# An antibody Fv against a ciliate L51/S25/CI-B8 domain protein

A tryptophan juts from a helix in the middle of this site, and in the starting model side chains from both antibody chains gather around it. The target is the ribosomal protein L51/S25/CI-B8 domain protein from Oligohymenophorea. Every structure and binding outcome here is a computer prediction, not a measurement.

Target: MSSWQKLIGTNLRELRFVFCQNSQRSLGLRNYIAKNYWNLKNQNPNFPLIVRECEEADPYIIARYQYGVEKKAFAANNNEAEIENIIKTLVEQSNKVNNQMQK

Starting Fv: VH: EVQLVQSGAEVKKPGASVKVSCKASGYYFTMYYGHWVRQAPGQGLEWIGGINPKEGKTVYRRKFQGRVTMTADTSTSTVYMELSSLRSEDTAVYYCARLLFTGALGVWGQGTLVTVSS VL: DVQVTQSPSSLSASVGDRVTITCRSSQSIGSSNDKFYLSWYLHKPGKAPQLLIYEVSNRFSGVPDRFSGSGSGTDFTLTISSLQPEDFATYYCMQLELLRITFGQGTKVEIK

Backbone model:
Amino acid sequence: MSSWQKLIGTNLRELRFVFCQNSQRSLGLRNYIAKNYWNLKNQNPNFPLIVRECEEADPYIIARYQYGVEKKAFAANNNEAEIENIIKTLVEQSNKVNNQMQK
Amino acid sequence: EVQLVQSGAEVKKPGASVKVSCKASGYYFTMYYGHWVRQAPGQGLEWIGGINPKEGKTVYRRKFQGRVTMTADTSTSTVYMELSSLRSEDTAVYYCARLLFTGALGVWGQGTLVTVSS
Amino acid sequence: DVQVTQSPSSLSASVGDRVTITCRSSQSIGSSNDKFYLSWYLHKPGKAPQLLIYEVSNRFSGVPDRFSGSGSGTDFTLTISSLQPEDFATYYCMQLELLRITFGQGTKVEIK
Repeated sequence: MSSWQKLIGTNLRELRFVFCQNSQRSLGLRNYIAKNYWNLKNQNPNFPLIVRECEEADPYIIARYQYGVEKKAFAANNNEAEIENIIKTLVEQSNKVNNQMQK
Repeated sequence: EVQLVQSGAEVKKPGASVKVSCKASGYYFTMYYGHWVRQAPGQGLEWIGGINPKEGKTVYRRKFQGRVTMTADTSTSTVYMELSSLRSEDTAVYYCARLLFTGALGVWGQGTLVTVSS
Repeated sequence: DVQVTQSPSSLSASVGDRVTITCRSSQSIGSSNDKFYLSWYLHKPGKAPQLLIYEVSNRFSGVPDRFSGSGSGTDFTLTISSLQPEDFATYYCMQLELLRITFGQGTKVEIK
């Protein structure tokens, strides 16, 4: 369990994953979710981790921050490690996002 | 259509083992935990354990630890539950079910009767 | 391990009655009902269980409006607003915690 994974519930207000059940473009996101979702959820039991399986959807990840700001990251054709880095970046950028709202 | 189809009824003697299969179709097999639940005659539902087919990781109810083994075969989209050292109280209908990301068991197999008698 | 108890163990009711079943968890759950993995099932002899309610209060696809769930903390309720002939069955609540599952002991709803 990486240190940033424990910060998901602290740094974010919601994390949403959208992907196609069958497409090759979504394979990396599907594999990441299959391996990691329950570990992330168990570490952050009250945090909204939302999984949306949609036919024909291009895969993406949405993070919601304090004050309602959302950031969207496209996930198509990324492998599991690249998906992990996308999520890590969304989690770790919370100070930057929240500081902009205080200015 | 999402389906879970289980192997047929079994009759076993005390001390034997039983292996029940659950073949999945209509969804991406490795995305979801498969769970096993049983119901003995006159009793309620009892959780046995679950398996993540992606990595083969398992979680077992402590009562069954040491007697149950769950495996998955991704090439056939099939999960298995093997229960050893059978006793008469293991007589039950055994169900497999798919765990949804909502934390609920949304799709269930038809059930497999396992009868343990001398 | 989480303990889950249902009440009553059984009840008798007529078609059209409002039926309420309660489920109590031994472990307090956070203030947000949307994030608690508590679900309700209907089970008839010879059939597989059927999911009715997930995450405390959300109806599963195809489940009639007469079924509703509520609750927070340790106390949860399934309500059938107007009992129908097909609703005579045994009902179970289920809690998921750390990938471990606990069922309540069941509530048998019988025709009066």

Numbering runs sequentially along each chain, which makes that tryptophan the target's Trp38. Each variant is built on the working design, the best so far, beginning with the starting Fv.

## 1. Heavy-chain Asn52 and Phe101, light-chain Leu98

Aspartate goes in place of both heavy-chain Asn52, which hydrogen-bonds to the backbone of target Ala34, and light-chain Leu98, which rests on target Asn42. Tyrosine goes in place of heavy-chain Phe101, which sits among target Ile33, Tyr37, Trp38 and Val51. This design is predicted to be a far worse binder than the working design. It has no reliable pose. Extra polarity at nonpolar contacts may be responsible, but no swap can be singled out.

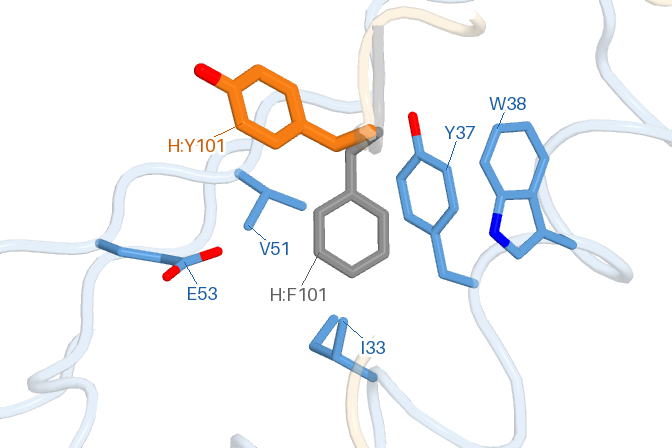
Tyrosine (orange) in place of heavy-chain Phe101 (gray), overlaid on the earlier pose, with target Ile33, Tyr37, Trp38 and Val51 (blue). Dashes in these pictures mark polar contacts in a single prediction; the text goes by what most predictions agree on, which may be fewer bonds.

## 2. Light-chain Lys35, Tyr37 and Leu99

The light chain takes aspartate in place of Lys35, asparagine in place of Tyr37 and isoleucine in place of Leu99. The lysine grazes target Lys41, Pro45 and Asn46. The tyrosine hydrogen-bonds to the target's own Tyr37 and lies against its Lys41 and Trp38, and the leucine also meets Trp38. Together, the swaps give a predicted affinity that is severely compromised. The model cannot place this design confidently, perhaps because Trp38 loses part of its cover.

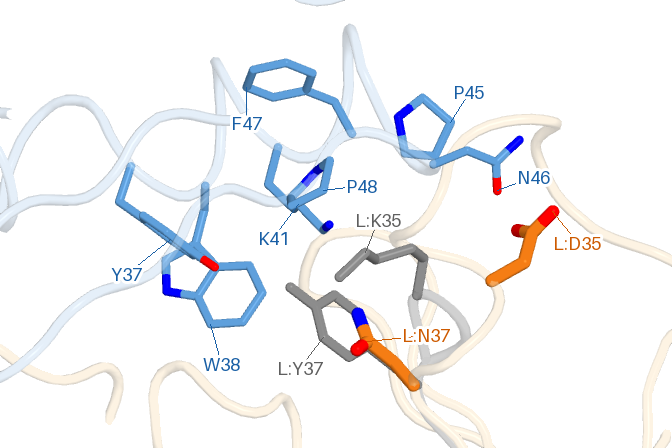
Asparagine and aspartate in place of light-chain Tyr37 and Lys35, overlaid on the earlier pose near target Tyr37, Trp38, Lys41 and Asn46.

## 3. Heavy-chain Glu55

Aspartate goes in place of heavy-chain Glu55, which leans on target Lys35 from CDR-H2. With this swap, affinity is expected to stay about where it is, and the working design stands. The shorter side chain only brushes Lys35, suggesting that close packing here matters little.

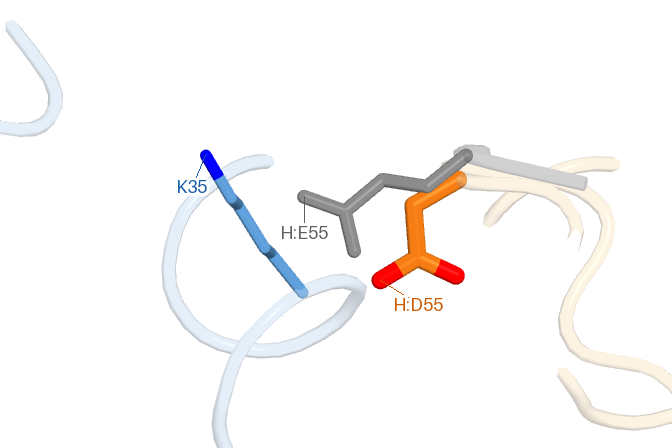
Aspartate in place of heavy-chain Glu55, beside target Lys35.

## 4. Light-chain Leu96

Tyrosine goes in place of light-chain Leu96, a CDR-L3 residue lying against target Trp38. The variant is modelled as a much poorer binder than the working design. No dependable pose emerges, and a likely explanation is that the ring is too large for the space beside the tryptophan.

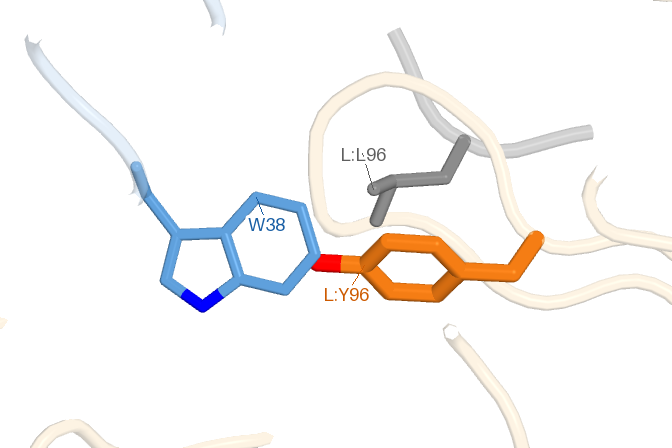
Tyrosine in place of light-chain Leu96, beside target Trp38.

## 5. Heavy-chain Glu55 and Gly103, light-chain Leu99

Aspartate in place of heavy-chain Glu55, next to target Lys35, now comes with lysine in place of heavy-chain Gly103 and arginine in place of light-chain Leu99. The glycine skims target Trp38 and the leucine presses against it. These swaps leave computed affinity sharply reduced, with no trustworthy pose. The aspartate is tolerated alone, so suspicion falls on the two long, positive side chains near Trp38.

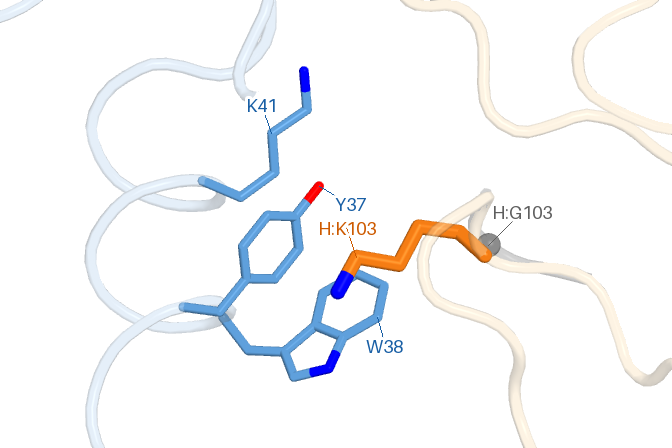
Lysine in place of heavy-chain Gly103, overlaid on the earlier pose with target Tyr37, Trp38 and Lys41.

## 6. Heavy-chain Lys57 and Gly103, light-chain Tyr37

The heavy chain takes arginine in place of Lys57, which grazes target Asn39, and tyrosine in place of Gly103, at the edge of target Trp38. Arginine also goes in place of light-chain Tyr37, which contacts target Tyr37, Trp38 and Lys41. With these changes, affinity is expected to fall steeply. The pose is uncertain, though crowding at Trp38 and repulsion from Lys41 are both plausible.

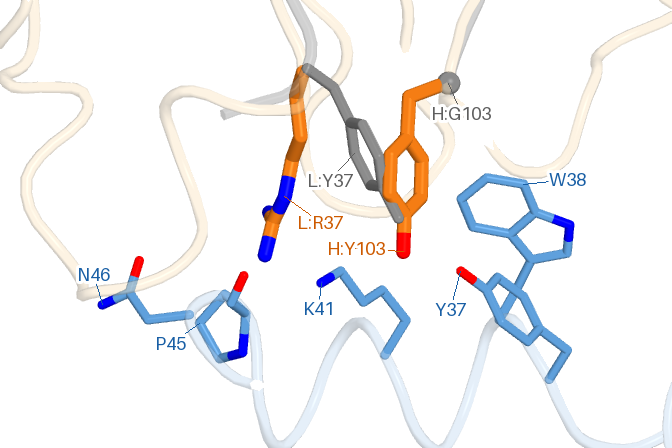
Arginine in place of light-chain Tyr37 and tyrosine in place of heavy-chain Gly103, overlaid on the earlier pose with target Tyr37, Trp38 and Lys41.

## 7. Heavy-chain Leu99

Isoleucine goes in place of heavy-chain Leu99, which meets target Trp38 from CDR-H3. This design is predicted to bind far less well than the working design and finds no convincing pose. Size and hydrophobicity hardly change, so shape probably matters: branching next to the backbone may spoil the fit or distort the loop.

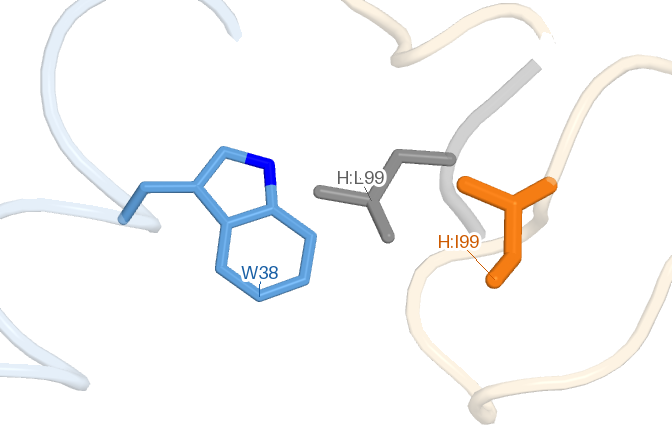
Isoleucine in place of heavy-chain Leu99, beside target Trp38.

## 8. Heavy-chain Met31

Leucine goes in place of heavy-chain Met31, which lies on target Phe19, Arg30 and Ile33 from CDR-H1. The swap improves predicted affinity and enters the working design. Leucine contacts target Phe19, Ile33 and Ala34, while heavy-chain Tyr28 gains a backbone hydrogen bond to target Gln21. A compact, less flexible side chain may suit this nonpolar patch better.

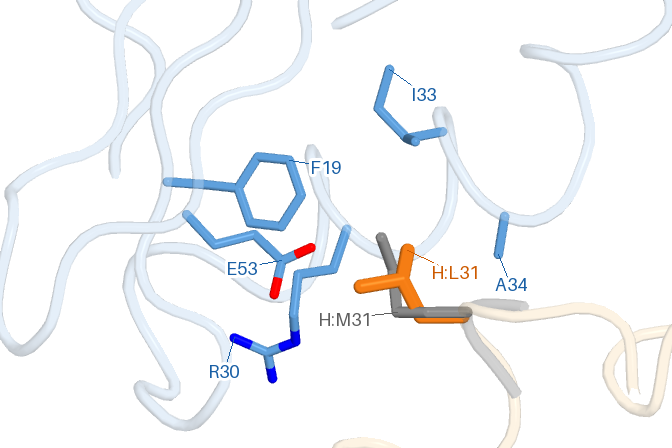
Leucine in place of heavy-chain Met31, among target Phe19, Arg30, Ile33 and Ala34.

## 9. Heavy-chain Gly26 and Asn52, light-chain Tyr37

The heavy chain takes valine in place of Gly26, which has no lasting target contact, and serine in place of Asn52, which bonds to the backbone of target Ala34. Phenylalanine goes in place of light-chain Tyr37, the hydrogen-bond partner of target Tyr37. With these swaps, affinity is expected to decrease, so none is kept.

Both hydrogen bonds vanish, although the phenylalanine still covers target Trp38 and Lys41. Heavy-chain Tyr28 trades its bond to target Gln21 for packing, and heavy-chain Tyr27 gains a bond to the backbone of target Asn22. The losses may outweigh the gains, but the three swaps cannot be separated.

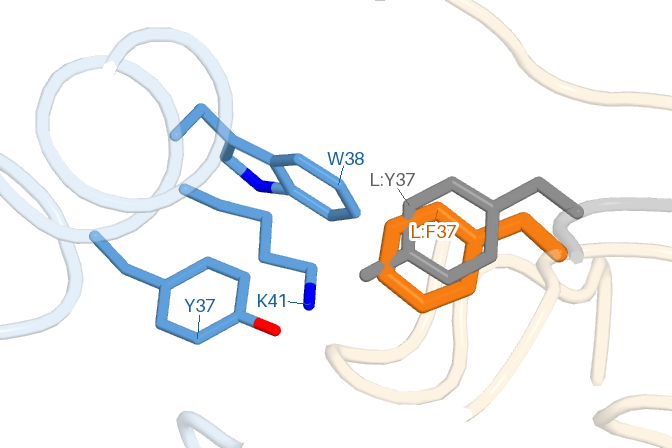
Phenylalanine in place of light-chain Tyr37, with target Tyr37, Trp38 and Lys41.

## 10. Heavy-chain Tyr33

Histidine goes in place of heavy-chain Tyr33, which flanks target Trp38. The variant is modelled as about as good a binder as the working design, which keeps its tyrosine. Histidine also lies against Trp38, so a smaller flat ring seems sufficient.

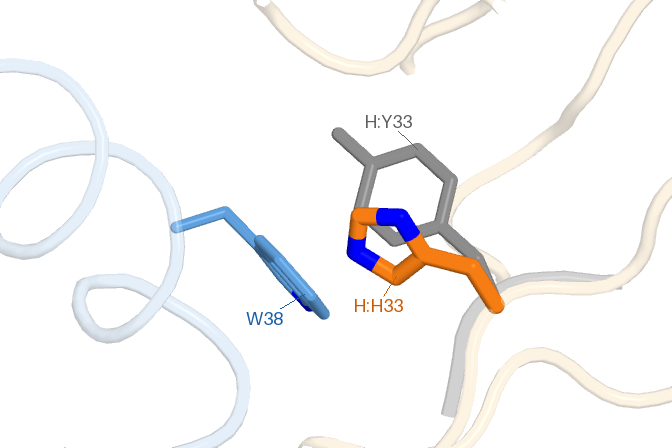
Histidine in place of heavy-chain Tyr33, beside target Trp38.

## 11. Heavy-chain Leu31, Lys54 and Phe101

The heavy chain takes tryptophan in place of both Leu31 and Lys54, and isoleucine in place of Phe101. On the target, the leucine touches Phe19, Ile33 and Ala34, the lysine Asn31 and Ala34, and the phenylalanine Ile33, Tyr37, Trp38 and Val51. The combination gives a greatly weakened predicted affinity and no secure pose. Added bulk, loss of the phenyl ring, or both could account for it.

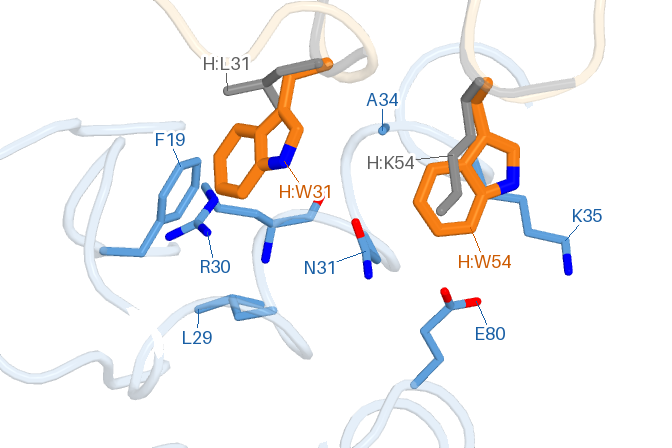
Tryptophans in place of heavy-chain Leu31 and Lys54, overlaid on the earlier pose near target Phe19, Asn31, Ala34 and Glu80.

## 12. Heavy-chain Leu100, light-chain Asn33 and Leu98

Phenylalanine goes in place of heavy-chain Leu100, which just reaches target Trp38. The light chain takes valine in place of Asn33, which has no persistent contact, and serine in place of Leu98, which rests on target Asn42. With these changes, affinity is expected to drop a long way. Without a reliable pose, the contacts cannot tell us why.

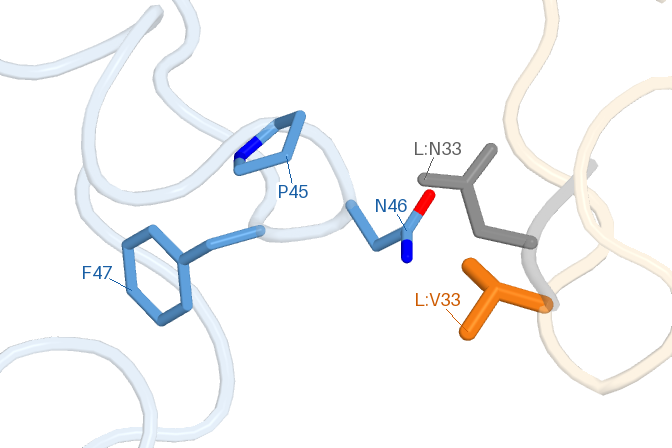
Valine in place of light-chain Asn33, with target Pro45, Asn46 and Phe47.

## 13. Heavy-chain Tyr27, Lys57 and Gly103

The heavy chain takes asparagine in place of Tyr27, threonine in place of Lys57 and leucine in place of Gly103. The old residues lightly touch target Gln21, Asn39 and Trp38, respectively. This is predicted to be a far weaker binder than the working design, and its placement is uncertain. Lysine, tyrosine and leucine at heavy-chain position 103 all accompany large losses, which hints at a lack of room, though none is tested alone.

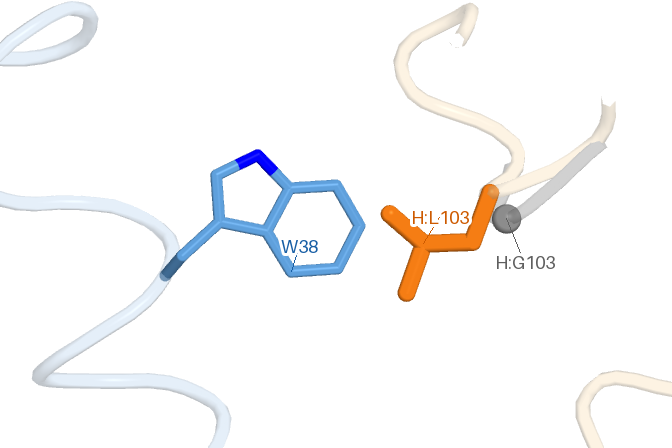
Leucine in place of heavy-chain Gly103, overlaid on the earlier pose beside target Trp38.

## 14. Heavy-chain Phe101

Leucine goes in place of heavy-chain Phe101, whose ring nestles among target Ile33, Tyr37, Trp38 and Val51. This single swap severely compromises computed affinity, and no firm pose remains. Hydrophobicity alone seems insufficient, and the pocket probably needs a broad, flat, nonpolar ring.

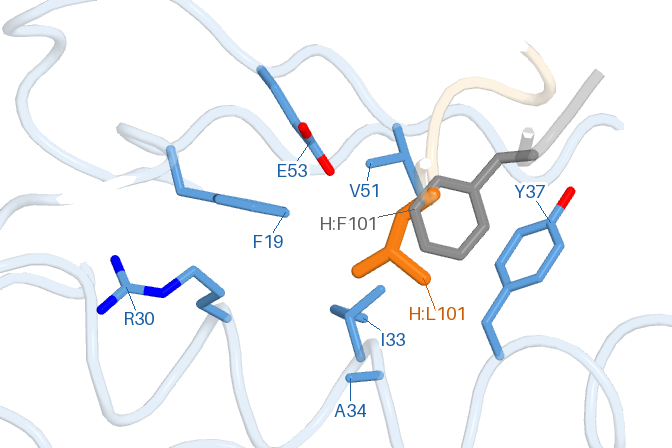
Leucine in place of heavy-chain Phe101, with target Phe19, Ile33, Tyr37 and Val51.

## 15. Heavy-chain Lys54

Tyrosine goes in place of heavy-chain Lys54, which lies along target Asn31 and Ala34 from CDR-H2. With this swap, affinity is expected to increase, and the tyrosine joins the working design. It keeps both contacts, adds packing against target Lys35 and hydrogen-bonds to target Glu80. The ring probably covers more of the helix while presenting its hydroxyl to the carboxylate.

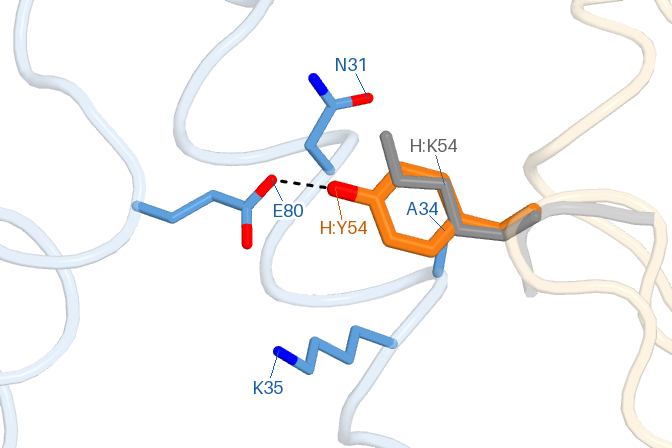
Tyrosine in place of heavy-chain Lys54, with target Asn31, Ala34, Lys35 and Glu80.

## 16. Heavy-chain Gly34, light-chain Asp34 and Glu97

Isoleucine goes in place of heavy-chain Gly34, valine in place of light-chain Asp34 and tyrosine in place of light-chain Glu97. None of the old residues touches the target consistently. The variant is predicted to be a better binder than the working design, and all three swaps are kept. Only the valine makes a steady contact, against target Asn46. The others may help shape their loops, so the credit belongs to the set.

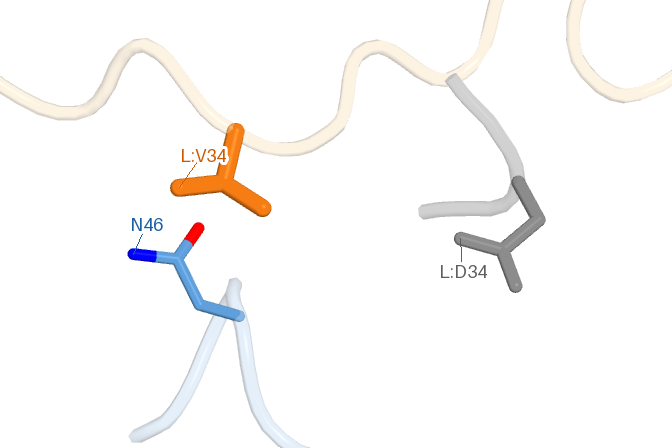
Valine in place of light-chain Asp34 beside target Asn46, with the old binder overlaid on the new pose.

## What the predictions favor

Design 16 is the best overall, carrying heavy-chain Leu31, Ile34 and Tyr54 with light-chain Val34 and Tyr97. It is predicted to bind far better than the starting Fv, with moderate confidence in its modelled interface.

Final Fv: VH: EVQLVQSGAEVKKPGASVKVSCKASGYYFTLYYIHWVRQAPGQGLEWIGGINPYEGKTVYRRKFQGRVTMTADTSTSTVYMELSSLRSEDTAVYYCARLLFTGALGVWGQGTLVTVSS VL: DVQVTQSPSSLSASVGDRVTITCRSSQSIGSSNVKFYLSWYLHKPGKAPQLLIYEVSNRFSGVPDRFSGSGSGTDFTLTISSLQPEDFATYYCMQLYLLRITFGQGTKVEIK

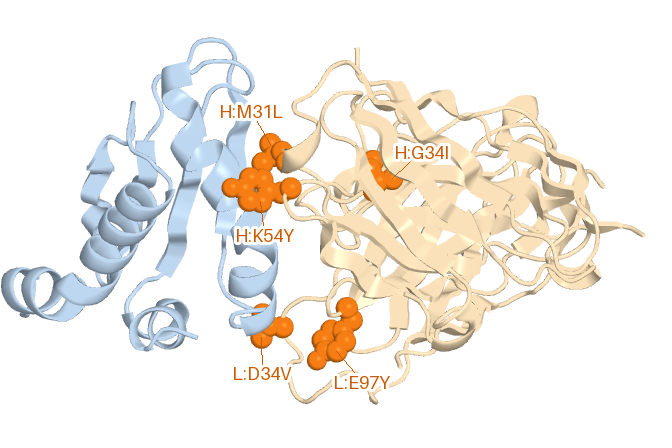
The final complex, with the target pale blue, the binder pale orange and side chains that differ from the start as orange spheres.

The predictions favor a close-fitting, largely nonpolar collar around target Trp38, formed by heavy-chain Tyr33, Leu99 and Phe101 and light-chain Tyr37, Leu96 and Leu99. Single swaps support leucine at heavy-chain 99 and light-chain 96 and phenylalanine at heavy-chain 101, whereas heavy-chain 33 also accepts histidine. Farther out, the preference is for leucine at heavy-chain 31, on the target's Phe19 and Ile33 patch, and tyrosine at heavy-chain 54, reaching target Glu80. Either acidic residue serves at heavy-chain 55.

Combined swaps give weaker support for keeping heavy-chain Gly103 and the hydrogen bond from heavy-chain Asn52, and for taking the three swaps of design 16 together. Above all, the predictions argue against adding bulk or charge around target Trp38, or changing the branching of the leucines that enclose it.